The binder covered a mixed surface of its target, a cyclic nucleotide-binding protein: several β-strands, neighbouring loops and a helical stretch near the C-terminus. Such a surface offers backbone groups for hydrogen bonding alongside both nonpolar and charged side chains.

The target sequence was: MKFHHIFRNWKDICEVDAGQVIFAEGDPADAMYFILSGEVELNLGGESFAVESSDGMIGETALLGSGSRSGTATARTDARLARLDREQLRQLMGSDTDFALHVMAGFANRLRAVDTFISTHLGHKPRDAG

The binder was a nanobody, which started as: EVQLVESGGGLVQPGGSLTLSCAASGFTISGHLMAWYRQAPGKKRELVAGILTPGLTAYMDSVKGRFTISRDNAKNSVYLQMNSLRAEDTAVYYCATLVLLGLFGRYDPDKPLWGQGTLVTVSS

A model of the two together, with the target as the first chain:
């Protein structure tokens, strides 16, 4: 785990069993979770859309933006999660540049997914046209 | 519980206009890429238009300048304004969501959450 130095003494640790629901779509959000170990599946409408594992994050979009969960998070294996509220996230991003870059890399990956979808499904050659 | 419901389809003459609506329930569309697809009989379903934000939209070449996609996150809805309709626009139109739930996981661009569809017929 890349960020063990941050979470060695973290007090808000959630230990969840395989099959346990961590949060459900539509739930109000007051925290996000950083995955220390295990796998978490992200579902909407009964379909799996992503699996996050060690050094992954879940629930960040609701905490930072929408206020409600965009999907259901269910532990796929036994998992250990660090729970972060908005203030804890703010402090961590301000004090650990590598952690902050990691968070930004996650959102960059999501943006690339949107670009790939547009390029793949509309038949354009966006790089050539622009 | 989770669903996308399209409405506004119907019969229209060539050169006419229709507005399609898509209402989402059981989840919030905010943060997801929303799209309209269409499928004519005997053909593959094809992407017509997509929207992430009002300033980030994309259209297939044959509908550019005629169709406009929009979203209203407060109403949890997506719209497709279709103008200057042609016979080749006849299809079942589907609302779809590209589900963006993971940050580091790989998403499947061929696995949107689908609506049930609304029929648009362009004929005299």
């Amino acid at each position: 785990m890349k960020f063990h130095h941050i979470f060695r003494n973290w007090k808000d640790i959630c230990e969840v069993d395989a099959g346990q629901v961590i949060f459900a779509e539509g739930d109000p959000a007051d925290a996000m979770y950083f995955i220390l170990s295990g796998e978490v599946e992200l579902n909407l409408g009964g379909e799996s859309f992503a699996v996050e594992s060690s050094d992954g994050m879940i629930g960040e979009t609701a905490l930072l933006g929408s206020g409600s969960r965009s999907g259901t998070a269910t532990a796929r294996t036994d998992a250990r999660l660090a729970r972060l509220d908005r203030e804890q996230l703010r402090q961590l991003m301000g004090s650990d540049t590598d952690f902050a870059l990691h968070v930004m890399a996650g959102f960059a990956n999501r943006l690339r997914a949107v670009d790939t979808f547009i390029s793949t499904h509309l038949g354009h050659k966006p790089r050539d046209a622009g | 519980e989770v669903q996308l419901v399209e409405s506004g389809g119907g019969l229209v003459q060539p050169g006419g206009s229709l507005t399609l609506s898509c209402a989402a329930s059981g989840f919030t569309i905010s943060g997801h890429l929303m799209a309209w697809y269409r499928q004519a009989p005997g053909k593959k379903r094809e992407l017509v238009a997509g929207i992430l934000t009002p300033g980030l939209t994309a259209y297939m070449d044959s509908v550019k300048g005629r169709f406009t996609i929009s979203r209203d996150n407060a109403k949890n809805s997506v719209y497709l304004q279709m103008n200057s309709l042609r016979a080749e626009d006849t299809a079942v139109y589907y609302c779809a969501t590209l589900v963006l739930l993971g940050l580091f996981g790989r998403y499947d661009p061929d696995k949107p959450l689908w609506g049930q569809g609304t029929l648009v017929t362009v004929s005299s």

Residues are numbered sequentially along each chain, not by an antibody scheme, and CDR1 to CDR3 are the nanobody's variable loops. All structures and binding effects described here were predicted by computation rather than measured. Each mutant was made from the best design so far and compared with it.

The first replacement, L103V in CDR3, was predicted to bind worse. Valine is shorter than leucine and branches closer to the backbone, but neither design could be placed reliably on the target, so no contact explained the difference.

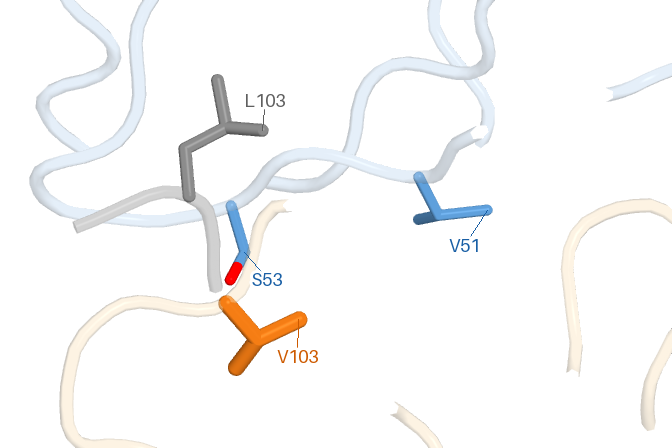
L103V near target Val51 and Ser53, with the old binder laid onto the new pose, the old side chain gray, the new one orange and target residues blue. These views use one predicted model apiece and draw its polar contacts as dashes; the text follows the consensus of the predictions, so the two can differ.

F104H, at the next position, underperformed in silico. Histidine kept a ring but made it smaller and more polar. The binding mode remained uncertain, leaving the cause open.

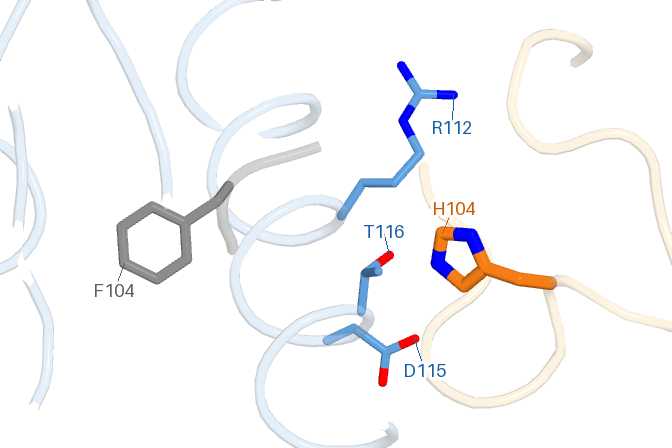
F104H near target Arg112, Asp115 and Thr116, with the old binder laid onto the new pose.

L100W put a bulky indole into CDR3 and was expected to hurt. Again there was no trustworthy geometry to interpret, and the starting sequence stayed the best design so far.

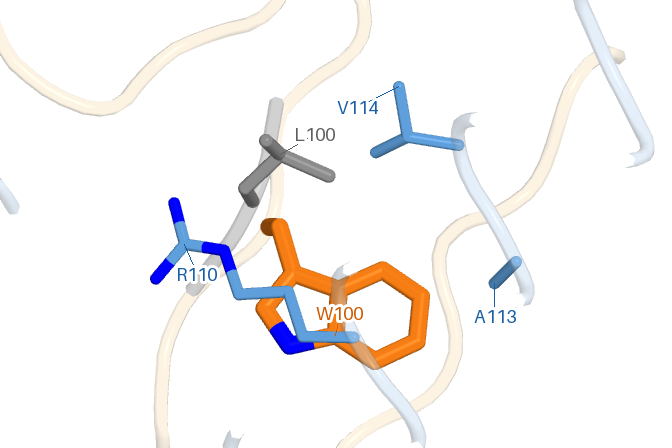
L100W with target Arg110, Ala113 and Val114.

With S30E in CDR1, A58Y in CDR2 and V99P in CDR3 made together, the modelled interface improved greatly, and the nanobody took up a well-defined position. Its Glu30 lay against target loop residues Gly65 and Ser66, hydrogen bonding to the serine's backbone. Its Tyr58 rested on Val114 and Ile118 of the target helix and hydrogen bonded to Asp115, a setting suited to a nonpolar ring with a polar tip. Its Pro99 met target Leu44 and Phe49, and may also have stiffened CDR3. No replacement was tested alone, so the credit belonged to the set, and all three were carried forward.

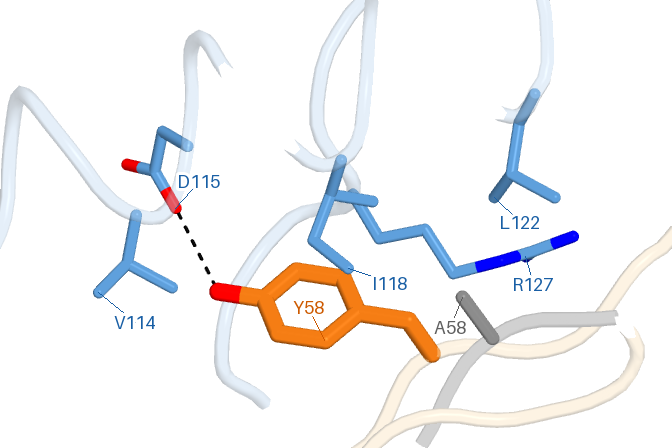
A58Y with target Val114, Asp115, Ile118 and Leu122.

On this new background, L103R was predicted to destabilize the complex severely. The binder's Leu103 had nestled among target Met57, Glu60, Gly106 and Phe107, while its backbone hydrogen bonded to Glu52 and Asn109. With arginine, the placement became unreliable. A long, charged side chain probably fitted this largely nonpolar site poorly, even with glutamates nearby.

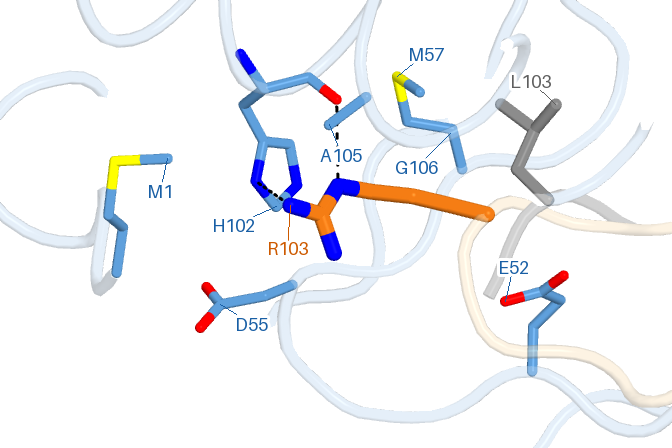
L103R with target Glu52, Asp55, Met57 and Gly106.

A mutant combining F27W in CDR1 with L100Y and G102W in CDR3 underperformed by a wide margin in silico. Previously, binder Phe27 had touched target Leu44, binder Leu100 had lain against target Arg110 and Val114, and the backbones of Leu100 and Gly102 had hydrogen bonded to that arginine. Each replacement added bulk, and no dependable binding mode survived. Crowding was a plausible cause, though it could not be assigned to any one position.

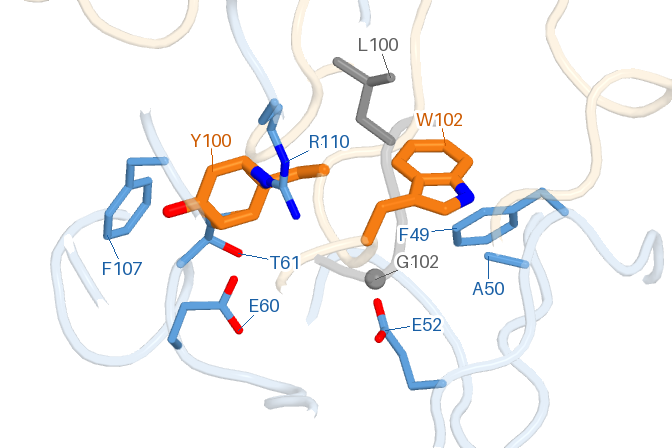
G102W and L100Y with target Phe49, Glu52, Glu60, Phe107 and Arg110.

L56R, in CDR2, left predicted binding essentially unchanged. Leucine had only grazed target Leu111, and arginine merely brushed Leu111 and Asp115, forming no salt bridge. The position seemed too peripheral to matter much, and leucine was retained.

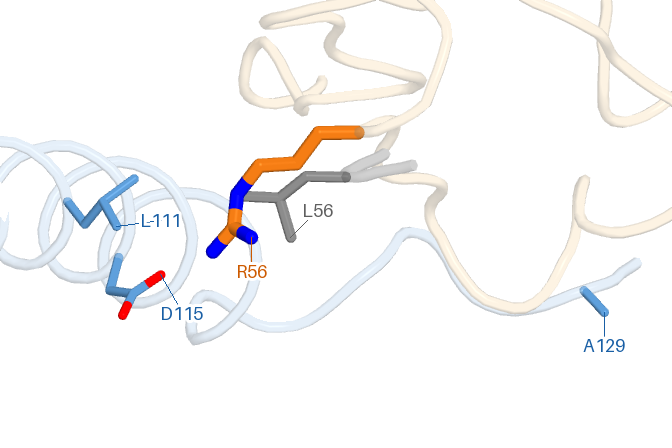
L56R with target Leu111, Asp115 and Ala129.

The F104K mutant was predicted to bind far worse. The binder's Phe104 had packed against His102, Ala105 and Gly106 of the target helix, with its backbone bonded to target Glu52. Small residues such as alanine and glycine leave room for a flat ring to lie close to a helix. Flexible, charged lysine was presumably a poor substitute, and the model no longer settled on a convincing complex.

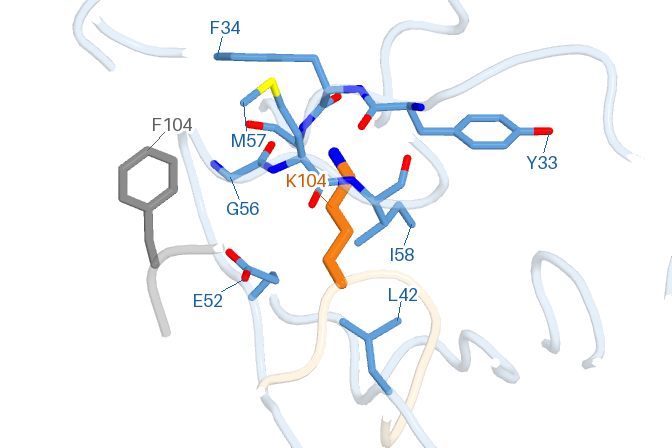
F104K laid onto the earlier design's pose, with target Tyr33, Phe34, Glu52 and Met57.

L113N, near the end of CDR3, was expected to hurt greatly. The binder's leucine had covered target Leu44 and Phe49, the same hydrophobic strand patch reached by its Pro99. With a polar amide there, the nanobody's position became uncertain, suggesting that this patch needed nonpolar cover.

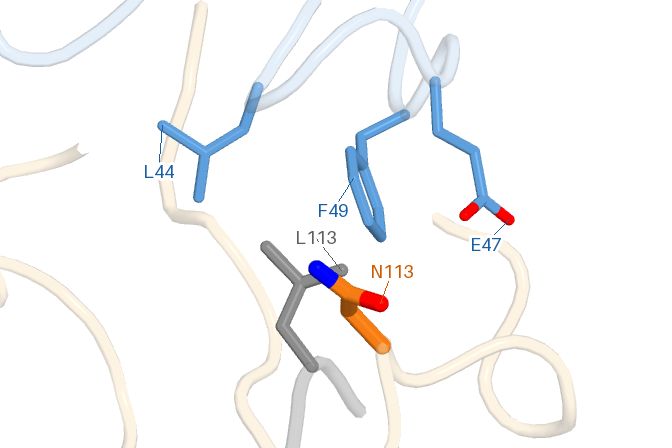
L113N with target Leu44, Glu47 and Phe49.

With L100D, the modelled interface deteriorated. Aspartate gained a salt bridge to target Arg110 and a hydrogen bond to Thr61, but gave up leucine's packing on Val114 and sat close to the target's like-charged Glu60. Next door, binder Leu101 lost contact with target Leu42, Asn43 and Phe49. Repulsion and lost packing apparently outweighed the new bonds: a salt bridge has to be judged together with its surroundings.

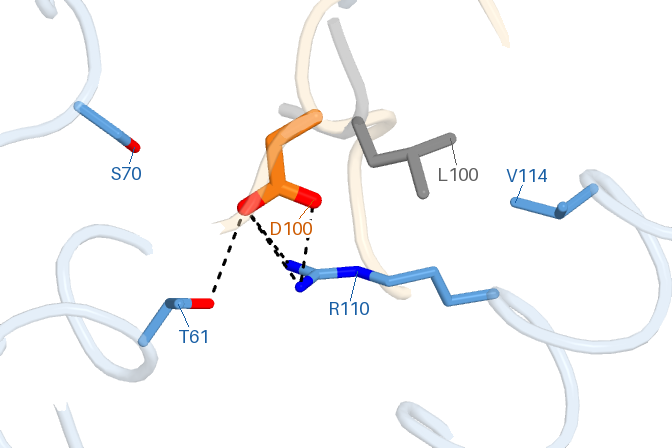
L100D with target Thr61, Ser70, Arg110 and Val114.

Y107M, also in CDR3, outperformed the best design so far in silico. Tyrosine had made only glancing contact with target Phe49, whereas methionine lay against Asn109 and Arg110 of the target helix. Its flexible chain may have suited the carbon portions of those polar residues. Elsewhere, binder Leu103 gained packing on target Arg110, binder Phe104 reached target Met57, and binder Glu30 gained a hydrogen bond to target Ser66. The replacement was kept.

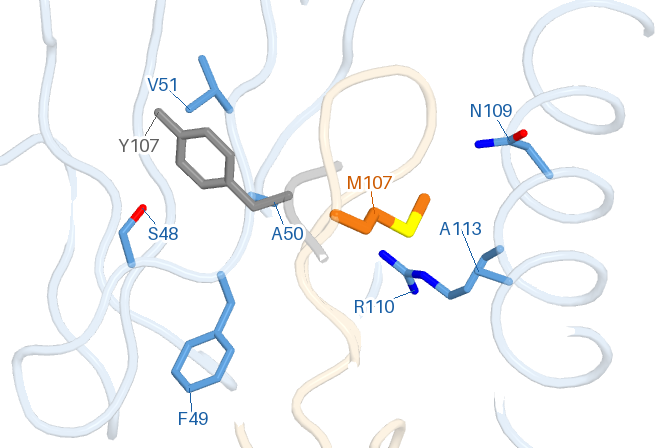
Y107M with target Phe49, Asn109, Arg110 and Ala113.

The neighbouring replacement R106Y was predicted to destabilize the complex. Binder Arg106 had sat near the target's positively charged Arg76, but had also made a backbone-to-backbone hydrogen bond with strand residue Val51. Tyrosine removed the charge, yet lost that bond and only skimmed target Phe49, Ala50 and Val51. Binder Thr28 and Phe104 also parted from target Ser70 and Met57, respectively. Changing a side chain had seemingly disturbed the backbone pairing.

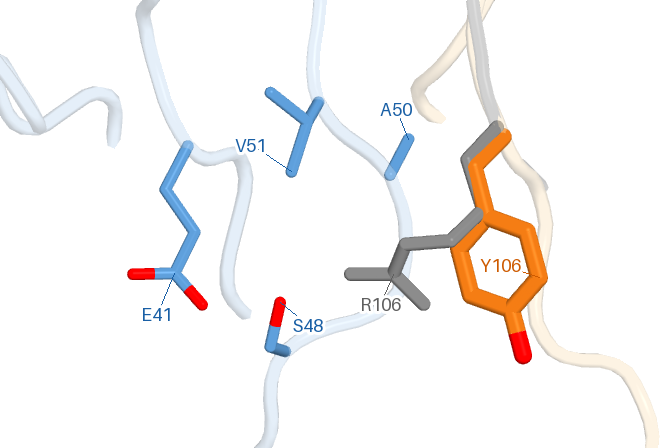
R106Y with target Glu41, Ser48, Ala50 and Val51.

P109M, further along CDR3, was expected to help. Proline had touched Phe117 on the target helix; methionine kept that contact and extended to Val114. Binder Met107 additionally reached target Ala113, and binder His32 met target Leu44. Fuller coverage of the helix's hydrophobic face was the likely benefit, and this mutant became the best design so far.

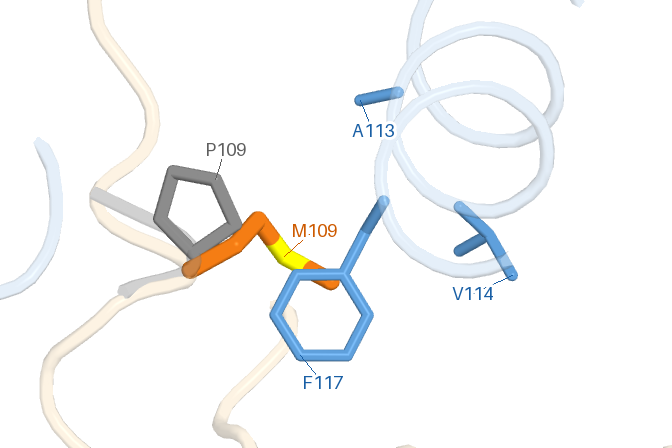
P109M with target Ala113, Val114 and Phe117.

After K111I in CDR3, the modelled interface deteriorated sharply. Lysine had done two jobs, lying against target Phe49 and hydrogen bonding to the backbone of Ser48. Isoleucine did neither and scarcely reached target Phe117. Binder Val2 picked up target Glu25, but binder His32, Met107 and Met109 lost their respective contacts with target Leu44, Asn109 and Val114. The site appeared to favor a long carbon chain ending in a hydrogen-bond donor.

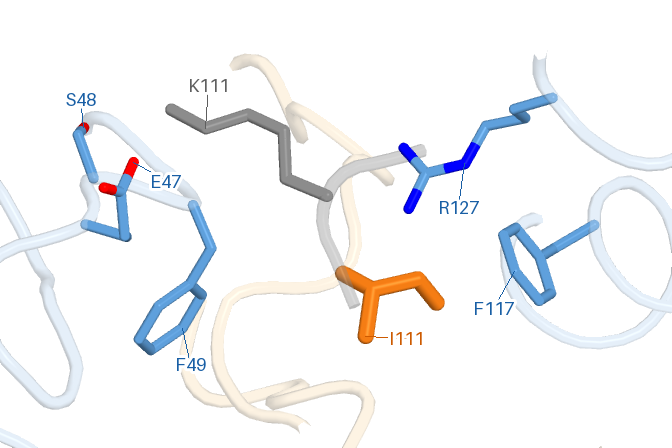
K111I with target Glu47, Ser48, Phe49 and Phe117.

L101N was predicted to bind much worse. This CDR3 leucine had filled a site formed by target Leu42, Asn43, Phe49, Ser70 and Gly71. Asparagine stayed against Phe49 and hydrogen bonded to target Thr61 and Ser70, but surrendered the other packing. Binder His32, Leu33 and Met109 also lost contacts, despite new ones from binder Tyr58 to target Asp115 and binder Met109 to target Ala113. Since a polar group must shed water to enter an interface, the new bonds probably repaid little of the loss.

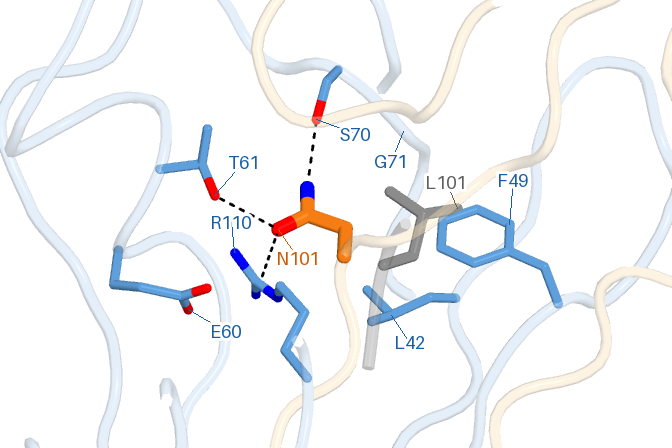
L101N with target Leu42, Phe49, Thr61, Ser70 and Gly71.

D108F, in CDR3, underperformed heavily in silico. Aspartate had rested on target Phe49 and paired with it backbone to backbone. A phenyl ring might seem a natural partner for that aromatic residue, yet the mutant could not be positioned with confidence. The contacts did not reveal why, although the larger side chain may have upset the loop's shape.

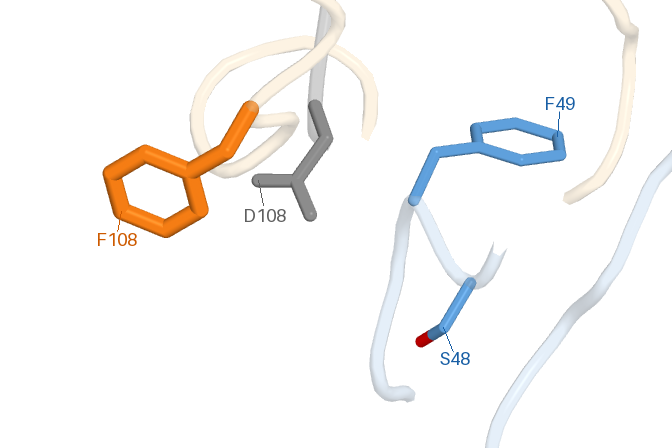
D108F with target Ser48 and Phe49.

L103N was expected to hurt binding. Asparagine preserved the backbone bonds to target Glu52 and Asn109, and added hydrogen bonds to Glu60 and the Met57 backbone. However, it no longer packed against target Phe107 or Arg110, and binder Met107 slipped off target Ala113. Together with the valine and arginine results, this suggested that leucine's shape and nonpolar character both mattered.

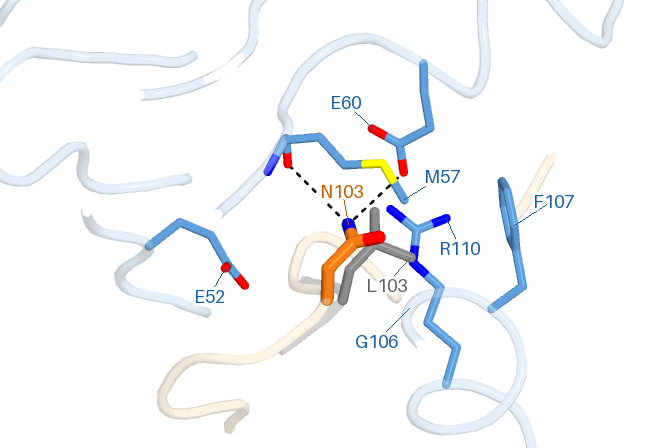
L103N with target Glu52, Met57, Glu60, Phe107 and Arg110.

The best design overall carried S30E, A58Y, V99P, Y107M and P109M. It had a confidently modelled interface and was predicted to bind far better than the starting nanobody.

Its sequence was: EVQLVESGGGLVQPGGSLTLSCAASGFTIEGHLMAWYRQAPGKKRELVAGILTPGLTYYMDSVKGRFTISRDNAKNSVYLQMNSLRAEDTAVYYCATLPLLGLFGRMDMDKPLWGQGTLVTVSS

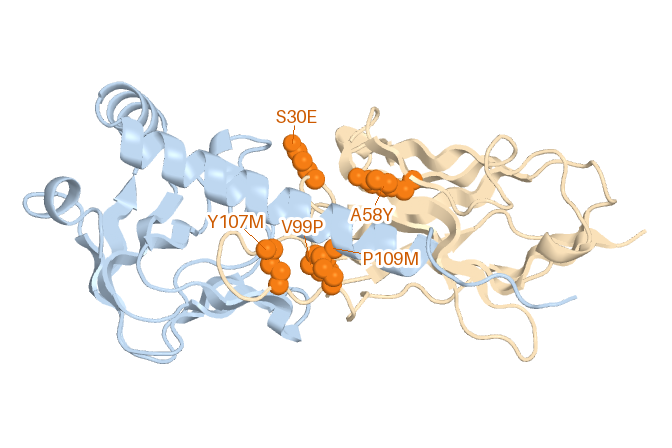
The whole final complex, with the target pale blue, the binder pale orange and side chains that differ from the start as orange spheres.

For this target, the predictions favored a CDR3 that bridged strands and helix with well-fitted nonpolar side chains. On the strand side, binder Pro99, Leu101 and Leu113 covered the patch around target Leu42, Leu44 and Phe49. On the helix side, binder Leu103 and Phe104 gathered around target Gly106, while Leu100 and the methionines at 107 and 109 followed the target surface from Asn109 to Phe117. Binder Glu30 and Tyr58, favored as a set with Pro99, extended the interface to the target's Ser66 loop and Ile118.

The models also favored keeping binder Arg106 and Asp108, whose backbones paired with target Val51 and Phe49, and binder Lys111, which bonded to target Ser48. They disfavored the polar or charged replacements tried at binder positions 100, 101, 103, 104 and 113, the aromatic rings tried at 100, 106 and 108, and trading established hydrophobic packing for extra hydrogen bonds.